# Tuning a minibinder against a bacterial ABM domain-containing protein

The binder covered a patch on a bacterial ABM domain-containing protein where two strands ran beside a helix and several loops. This surface mixed hydrophobic side chains with charged groups and accessible backbone, and the 94-residue minibinder met it with two helices.

Target sequence: MEWIEIIRLRTQPDVEPLVVKWLKDLVHNIGGTPGLNEARIYTHSAVPGDVSLHILWNTVQDIHAESEIGLMAAETLKKYGILDHTVWLRKGNNGNDPRGQVTR

Starting binder sequence: NKLARRRAKKALMGLIFEAGLPVKLYEPDPDKKIKNFNDLVELHNFVLDIDPDKDPDGIDPKDIERAIEIIEEVMKGEDKEEALEALKILLSPN

Computed backbone of the complex, before any changes:
Amino acid sequence: MEWIEIIRLRTQPDVEPLVVKWLKDLVHNIGGTPGLNEARIYTHSAVPGDVSLHILWNTVQDIHAESEIGLMAAETLKKYGILDHTVWLRKGNNGNDPRGQVTR
Amino acid sequence: NKLARRRAKKALMGLIFEAGLPVKLYEPDPDKKIKNFNDLVELHNFVLDIDPDKDPDGIDPKDIERAIEIIEEVMKGEDKEEALEALKILLSPN
């Protein structure tokens, strides 16, 4: 099952380099995590101090919530600004098996 | 109702995040820009720490008054009204 986890952070511009450094270390340290295909860091092209982490997942189980890695990153980053933490499920080729689902 | 509080928390967190953009881009006074952004961070952290699955009966009324003050001073128009409504729901015991 493919899904993307996005953490967006709005910081002050002088904080951005610290956040980017921390995120680079995180991406390095999570290499090899089962189901993690990519982890990429972006800065906004127009808004100084805006940073995002995009984690592309491919997992066996259905996912309905933020990952443990995503939750830890968000918990750490909240002290630097305002967060938005979202999970997005891939639509299309895989959505035809209506077997029982885990709730919550 | 826990479901209503969960939805209200997510809506309010999103509204706080979106309010950060005009503060960063359109506030011409640099001291007010910093103050308003820091106030949004304070509001964000207050809302983030509320567990929507528990009754909100332990929340200090001064913190609620401060959160309302920030929403009213920093947010505008429909987003301000939506944030105040979401906060009411999030703080509702049922």

All structures and outcomes here are in silico predictions, with binding judged from a modelled interface rather than measured. At each step, a script made one or two replacements in the best design so far, called the reference, and the variant was compared with it.

## Step 1: F17I and L21F

The pair F17I and L21F ranked far lower than the starting design. In the binder's first helix, Phe17 had lain across the target's Arg8, Leu9, Arg10, Ile82, Leu83 and Asp84, while Leu21 had met Arg10 and Val47. The variant could not be placed reliably on the target. Losing a broad ring or adding bulk nearby might each have spoiled the fit.

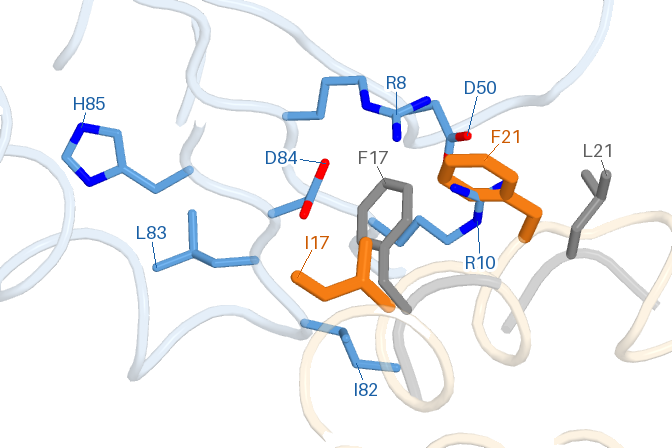
F17I and L21F laid onto the reference pose near target Arg8, Arg10 and Ile82, with old side chains gray, new ones orange and target residues blue. The close-ups each come from a single predicted structure, whose polar contacts are dashed; the text counts only contacts that most of the models share.

## Step 2: E18P and F37H

Combining E18P with F37H was strongly disfavored by the calculation. The binder's Glu18 had formed a salt bridge with target Arg8, and Phe37, in the second helix, had rested against target Arg10, Thr11, Gln12 and Ile82. No dependable binding arrangement emerged. Proline tends to break helices and histidine is more polar than phenylalanine, so either could have been responsible.

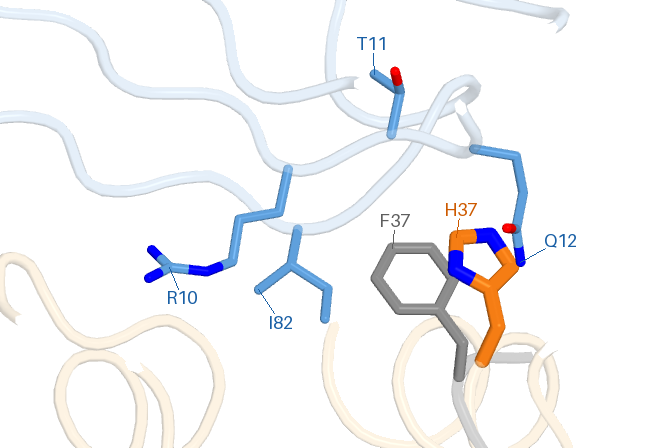
F37H overlaid on the reference pose beside target Arg10, Thr11, Gln12 and Ile82.

## Step 3: F37N and L48Q

With F37N and L48Q, the design ranked lower. Both put polar amides in the binder's second helix, one replacing the ring near target Arg10 and Ile82, the other a leucine that had leaned on target Lys78. The new contacts were uncertain. Lost hydrophobic packing was a plausible cause, though it could not be traced to one site.

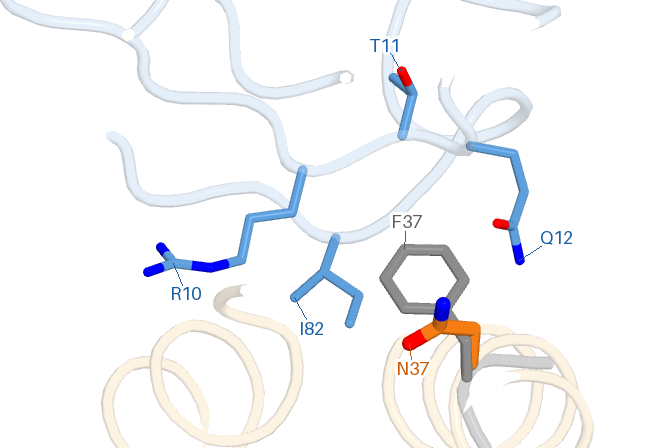
F37N superimposed on the reference pose among target Arg10, Thr11, Gln12 and Ile82.

## Step 4: R6Y and F17V

R6Y together with F17V ranked much lower. The binder's Arg6, early in the first helix, had made no lasting contact with the target, whereas Phe17 had spanned both strands. The variant's position on the target was unresolved. Shrinking that ring to valine seemed the likelier cause, but this pair alone could not establish it.

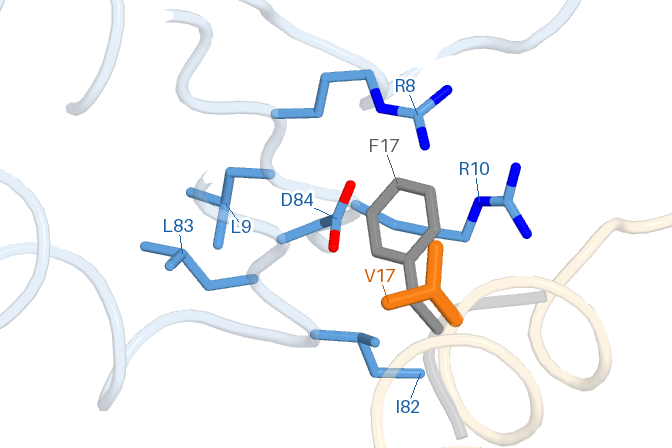
F17V with target Arg8 to Arg10 and Ile82 to Asp84.

## Step 5: K24R

K24R left the ranking essentially unchanged, so the starting design remained the reference. Lys24, in the binder's first helix, had hydrogen-bonded to the backbone of target Thr11 and Pro48 and formed a salt bridge with Asp50. Arginine, also a long hydrogen-bond donor, kept both backbone bonds without the salt bridge, suggesting that the charge pair was dispensable.

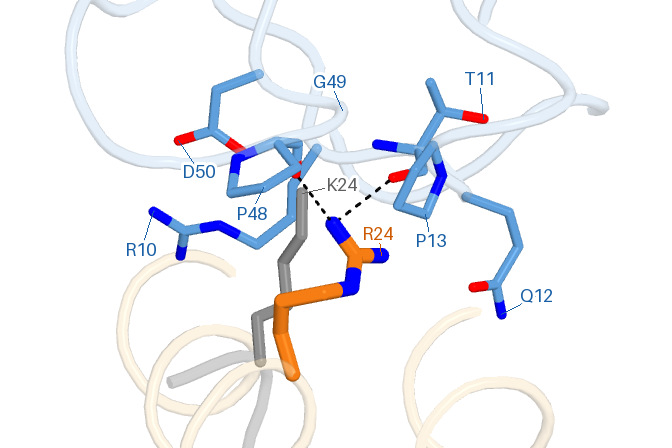
K24R near target Thr11, Pro48 and Asp50.

## Step 6: H44Y

On its own, H44Y was heavily disfavored by the calculation. His44, in the binder's second helix, had nestled against target Ile82 and Leu83 and hydrogen-bonded to the Leu83 backbone. With tyrosine, no trustworthy complex was predicted. Its ring is larger and its polar group sits farther out, so it probably could not reproduce histidine's combination of fit and bonding.

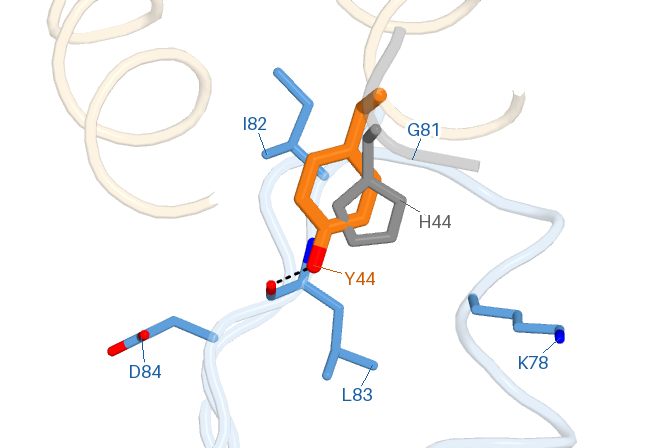
H44Y beside target Lys78, Ile82 and Leu83.

## Step 7: K10Q and F17L

The variant carrying K10Q and F17L ranked far lower. In the binder's first helix, glutamine removed the charge that Lys10 had paired with target Glu66, and leucine replaced the ring covering the strands. The model did not settle on a binding arrangement. Leucine is hydrophobic but lacks a flat face, which may have mattered, as may the lost charge.

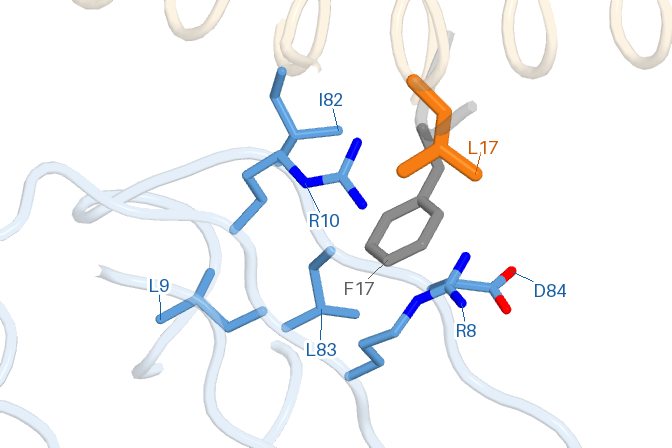
F17L against target Arg8 to Arg10 and Ile82 to Asp84.

## Step 8: L21E and K24Q

L21E and K24Q together ranked level with the reference and were not kept. The binder's Glu21 retained leucine's contact with target Val47 but lost the one with Arg10. Gln24 also rested on Val47, giving up lysine's backbone bonds and its salt bridge to target Asp50. This part of the interface appeared tolerant, although the two effects might have offset each other.

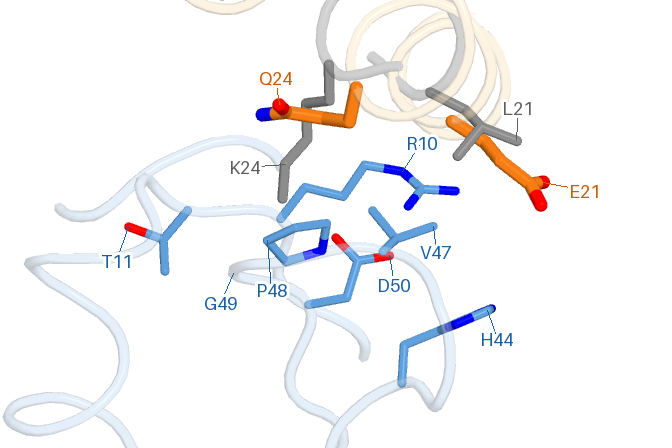
L21E and K24Q around target Arg10, Val47, Pro48 and Asp50.

## Step 9: R6M and E18I

For R6M with E18I, the calculation showed no real preference, and the reference stood. The binder's Met6, like the arginine before it, did not consistently reach the target. Ile18 only grazed target Arg10, and the salt bridge to Arg8 was gone. That bridge therefore seemed to contribute little, perhaps because water competes well for charged groups at a protein surface.

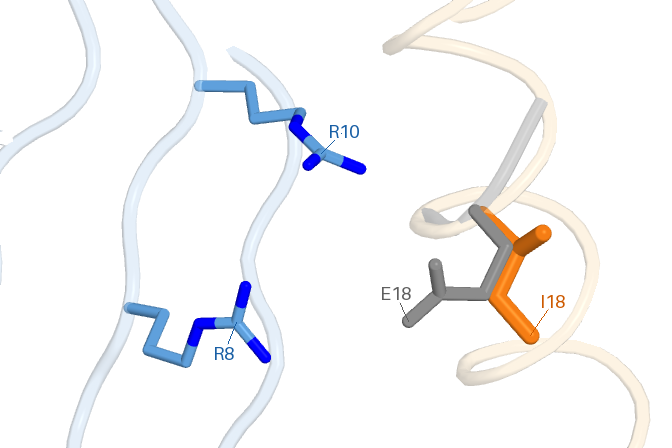
E18I next to target Arg8 and Arg10.

## Step 10: F17V

F17V alone ranked far lower. The binder's broad contact with target Arg8 to Arg10 and Ile82 to Asp84 gave way to an uncertain complex, so this replacement was sufficient to produce a drop like that in step 4. A short, branched side chain probably could not bridge the two strands as the ring had.

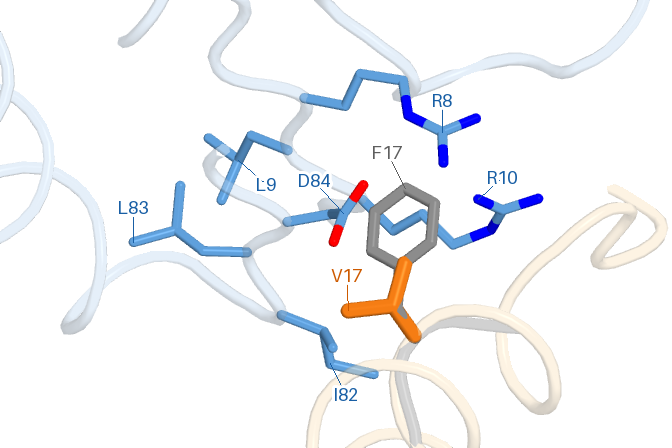
F17V placed on the reference pose over target Arg8 to Arg10 and Ile82 to Asp84.

## Step 11: G20Y

The replacement G20Y was disfavored by the calculation. Gly20, in the binder's first helix, had just brushed target Arg10 and Ile82, and the tyrosine variant could not be positioned with any certainty. A glycine with few contacts can look like room to grow, but here the lack of a side chain may have allowed the helix to approach closely.

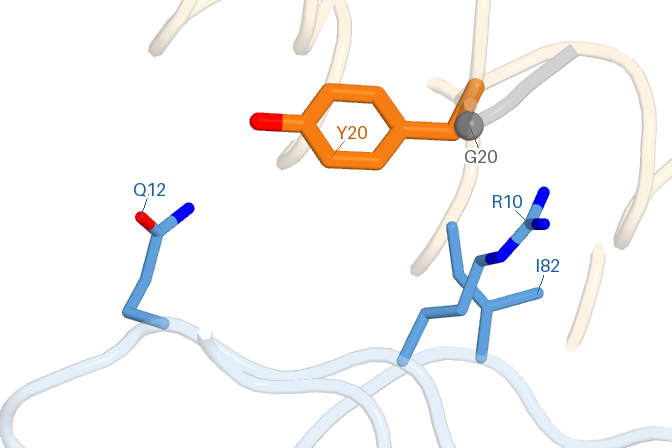
G20Y near target Arg10, Gln12 and Ile82.

## Step 12: L48F

L48F ranked higher and became the new reference. From the binder's second helix, Leu48 had reached only target Lys78, whereas Phe48 lay against Ala74, Glu75 and Lys78 along the target's helix. The wider ring probably covered more nonpolar surface, since even charged residues such as glutamate and lysine offer hydrocarbon stems for packing.

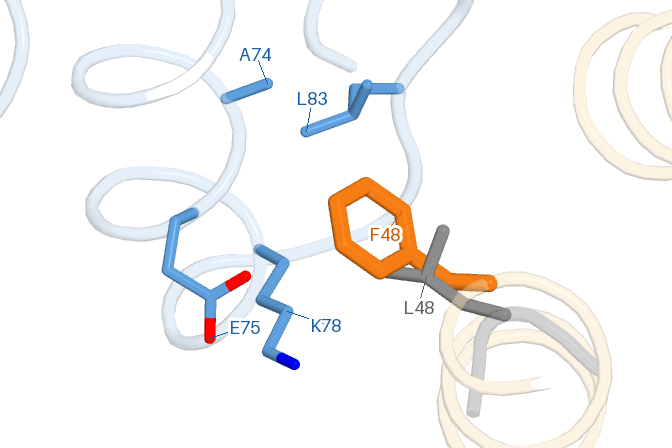
L48F alongside target Ala74, Glu75 and Lys78.

## Step 13: I34K and M75I

Adding I34K and M75I was favored by the calculation, and both joined Phe48 in the reference. Neither binder position, 34 in the second helix or 75 in a loop, held a persistent target contact before or after. The one new feature brought binder Asp49 close to target Glu75, a pairing of like charges that would normally repel. The contacts did not explain the gain.

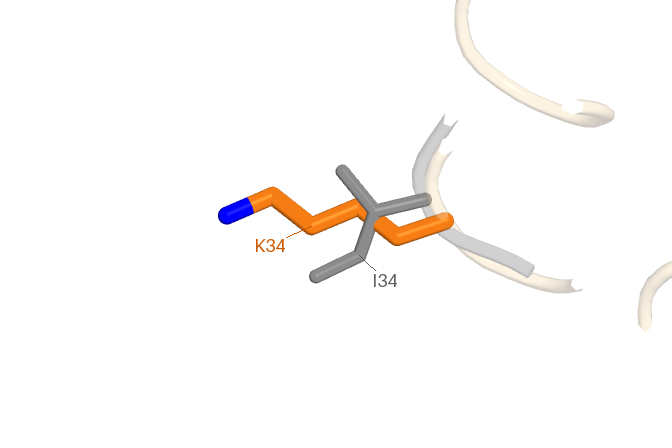
I34K, with no target residue close enough to be drawn.

## Step 14: F37H and L40Q

F37H paired with L40Q ranked far below the updated reference. In the binder's second helix, Phe37 had met target Arg10, Thr11 and Gln12, while Leu40 had lightly touched Ile82. The variant had no reliable placement. As in step 3, two hydrophobic side chains had become polar, which may have weakened the packing, but their separate effects were unknown.

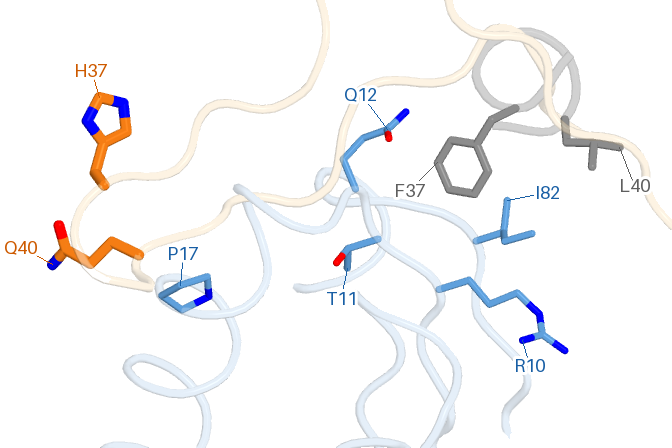
F37H and L40Q laid onto the reference pose near target Arg10, Gln12 and Ile82.

## Step 15: K24R and F37Y

Together, K24R and F37Y ranked higher, and both were carried forward. The binder's Tyr37 hydrogen-bonded to the backbone of target Arg10 and sat against Arg10, Gln12 and Ile82, no longer against Thr11. Arg24 kept lysine's backbone bonds but lost its salt bridge and its packing on target Arg10 and Val47. Elsewhere, binder Leu40 settled onto target Ile82, and the close approach of binder Asp49 to target Glu75 disappeared.

Tyrosine was an attractive explanation because it preserved the six-membered ring while adding a hydroxyl, and K24R had been neutral in step 5. F37Y was never tested alone, however, so the gain belonged to the pair.

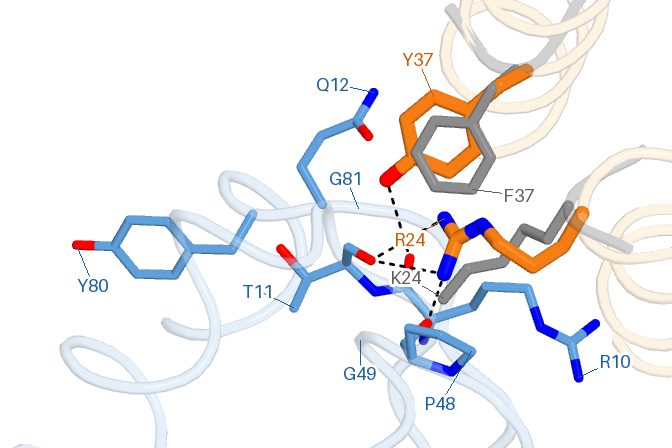
K24R and F37Y among target Arg10, Thr11, Gln12 and Pro48.

## Step 16: K10G and F17I

The calculation strongly disfavored K10G with F17I. The binder's Lys10 had still paired with target Glu66, and Phe17 had by then added a backbone hydrogen bond with target Arg10 to its packing. The variant's contacts could not be resolved. The result fitted a need for the ring, though glycine also removed a charge and could have loosened the helix.

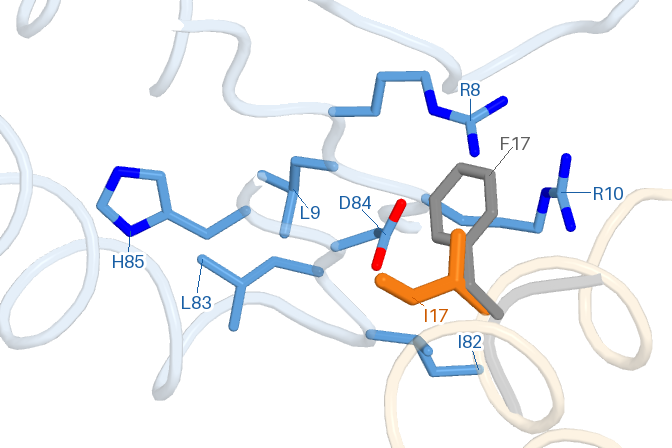
F17I overlaid on the reference pose by target Arg8 to Arg10 and Ile82 to His85.

## Step 17: L21V

With L21V, the binder ranked lower. Its Leu21 had sat firmly against target Arg10 and Val47, but valine made only glancing contact with them. Binder Arg24 gained packing on both, evidently without making up the difference. Since glutamate had been tolerated here in step 8, alongside K24Q, reach or helix compatibility may have mattered more than hydrophobicity.

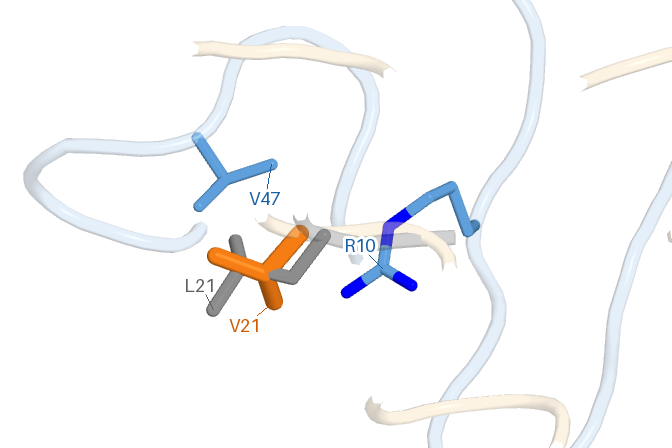
L21V facing target Arg10 and Val47.

## Step 18: N36D and S92T

N36D and S92T made no appreciable difference to the ranking and were not retained. Binder position 36, in the second helix, and position 92, in a loop, had no sustained target contact with either the old or the new residues. These modest changes apparently left the binding surface undisturbed.

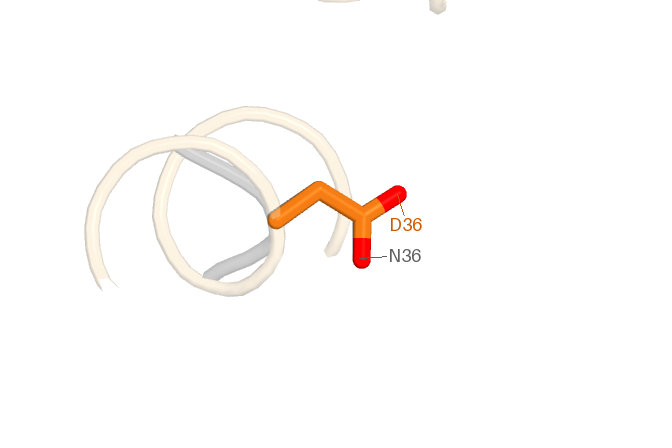
N36D, with no target residue near enough to appear.

## The resulting design

The best design was the reference from step 15, carrying K24R, I34K, F37Y, L48F and M75I. It ranked far higher than the start, and its interface was predicted with confidence.

Final binder sequence: NKLARRRAKKALMGLIFEAGLPVRLYEPDPDKKKKNYNDLVELHNFVFDIDPDKDPDGIDPKDIERAIEIIEEVIKGEDKEEALEALKILLSPN

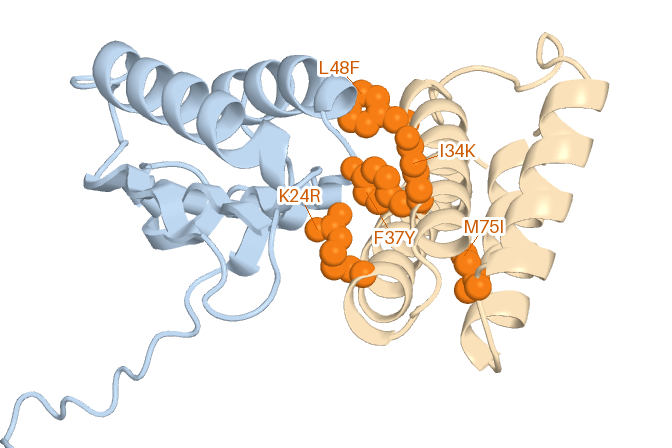
The whole final complex, with the target pale blue, the binder pale orange and side chains that differ from the start as orange spheres.

## What the predictions favored on this target

The predictions favored three aromatic side chains on the binder: Phe17 across the target's strands, Tyr37 by target Arg10, Gln12 and Ile82, and Phe48 on the helix bearing target Ala74, Glu75 and Lys78. They also favored keeping His44, which combined packing with a hydrogen bond to the target's Leu83 backbone. Binder Leu21 supplied reach toward target Arg10 and Val47, while Leu40 and Val41 gave hydrophobic cover to target Ile82.

Some polar contacts looked more negotiable. Binder position 24 accepted lysine, arginine or, in a pair, glutamine, and Glu18 could give up its salt bridge. The bridges from binder Lys10 to target Glu66 and from binder Asp49 to target Lys78 remained, but neither was tested in isolation.

On the binder, the calculations argued against swapping Phe17 for an aliphatic residue, putting tyrosine at 20 or 44, and shortening Leu21 to valine. Histidine or asparagine at 37 and proline at 18 also appeared only in disfavored variants, though always with a second replacement. Overall, the predictions favored well-fitted rings on the target's strands and helix, supported by hydrogen bonds to its backbone.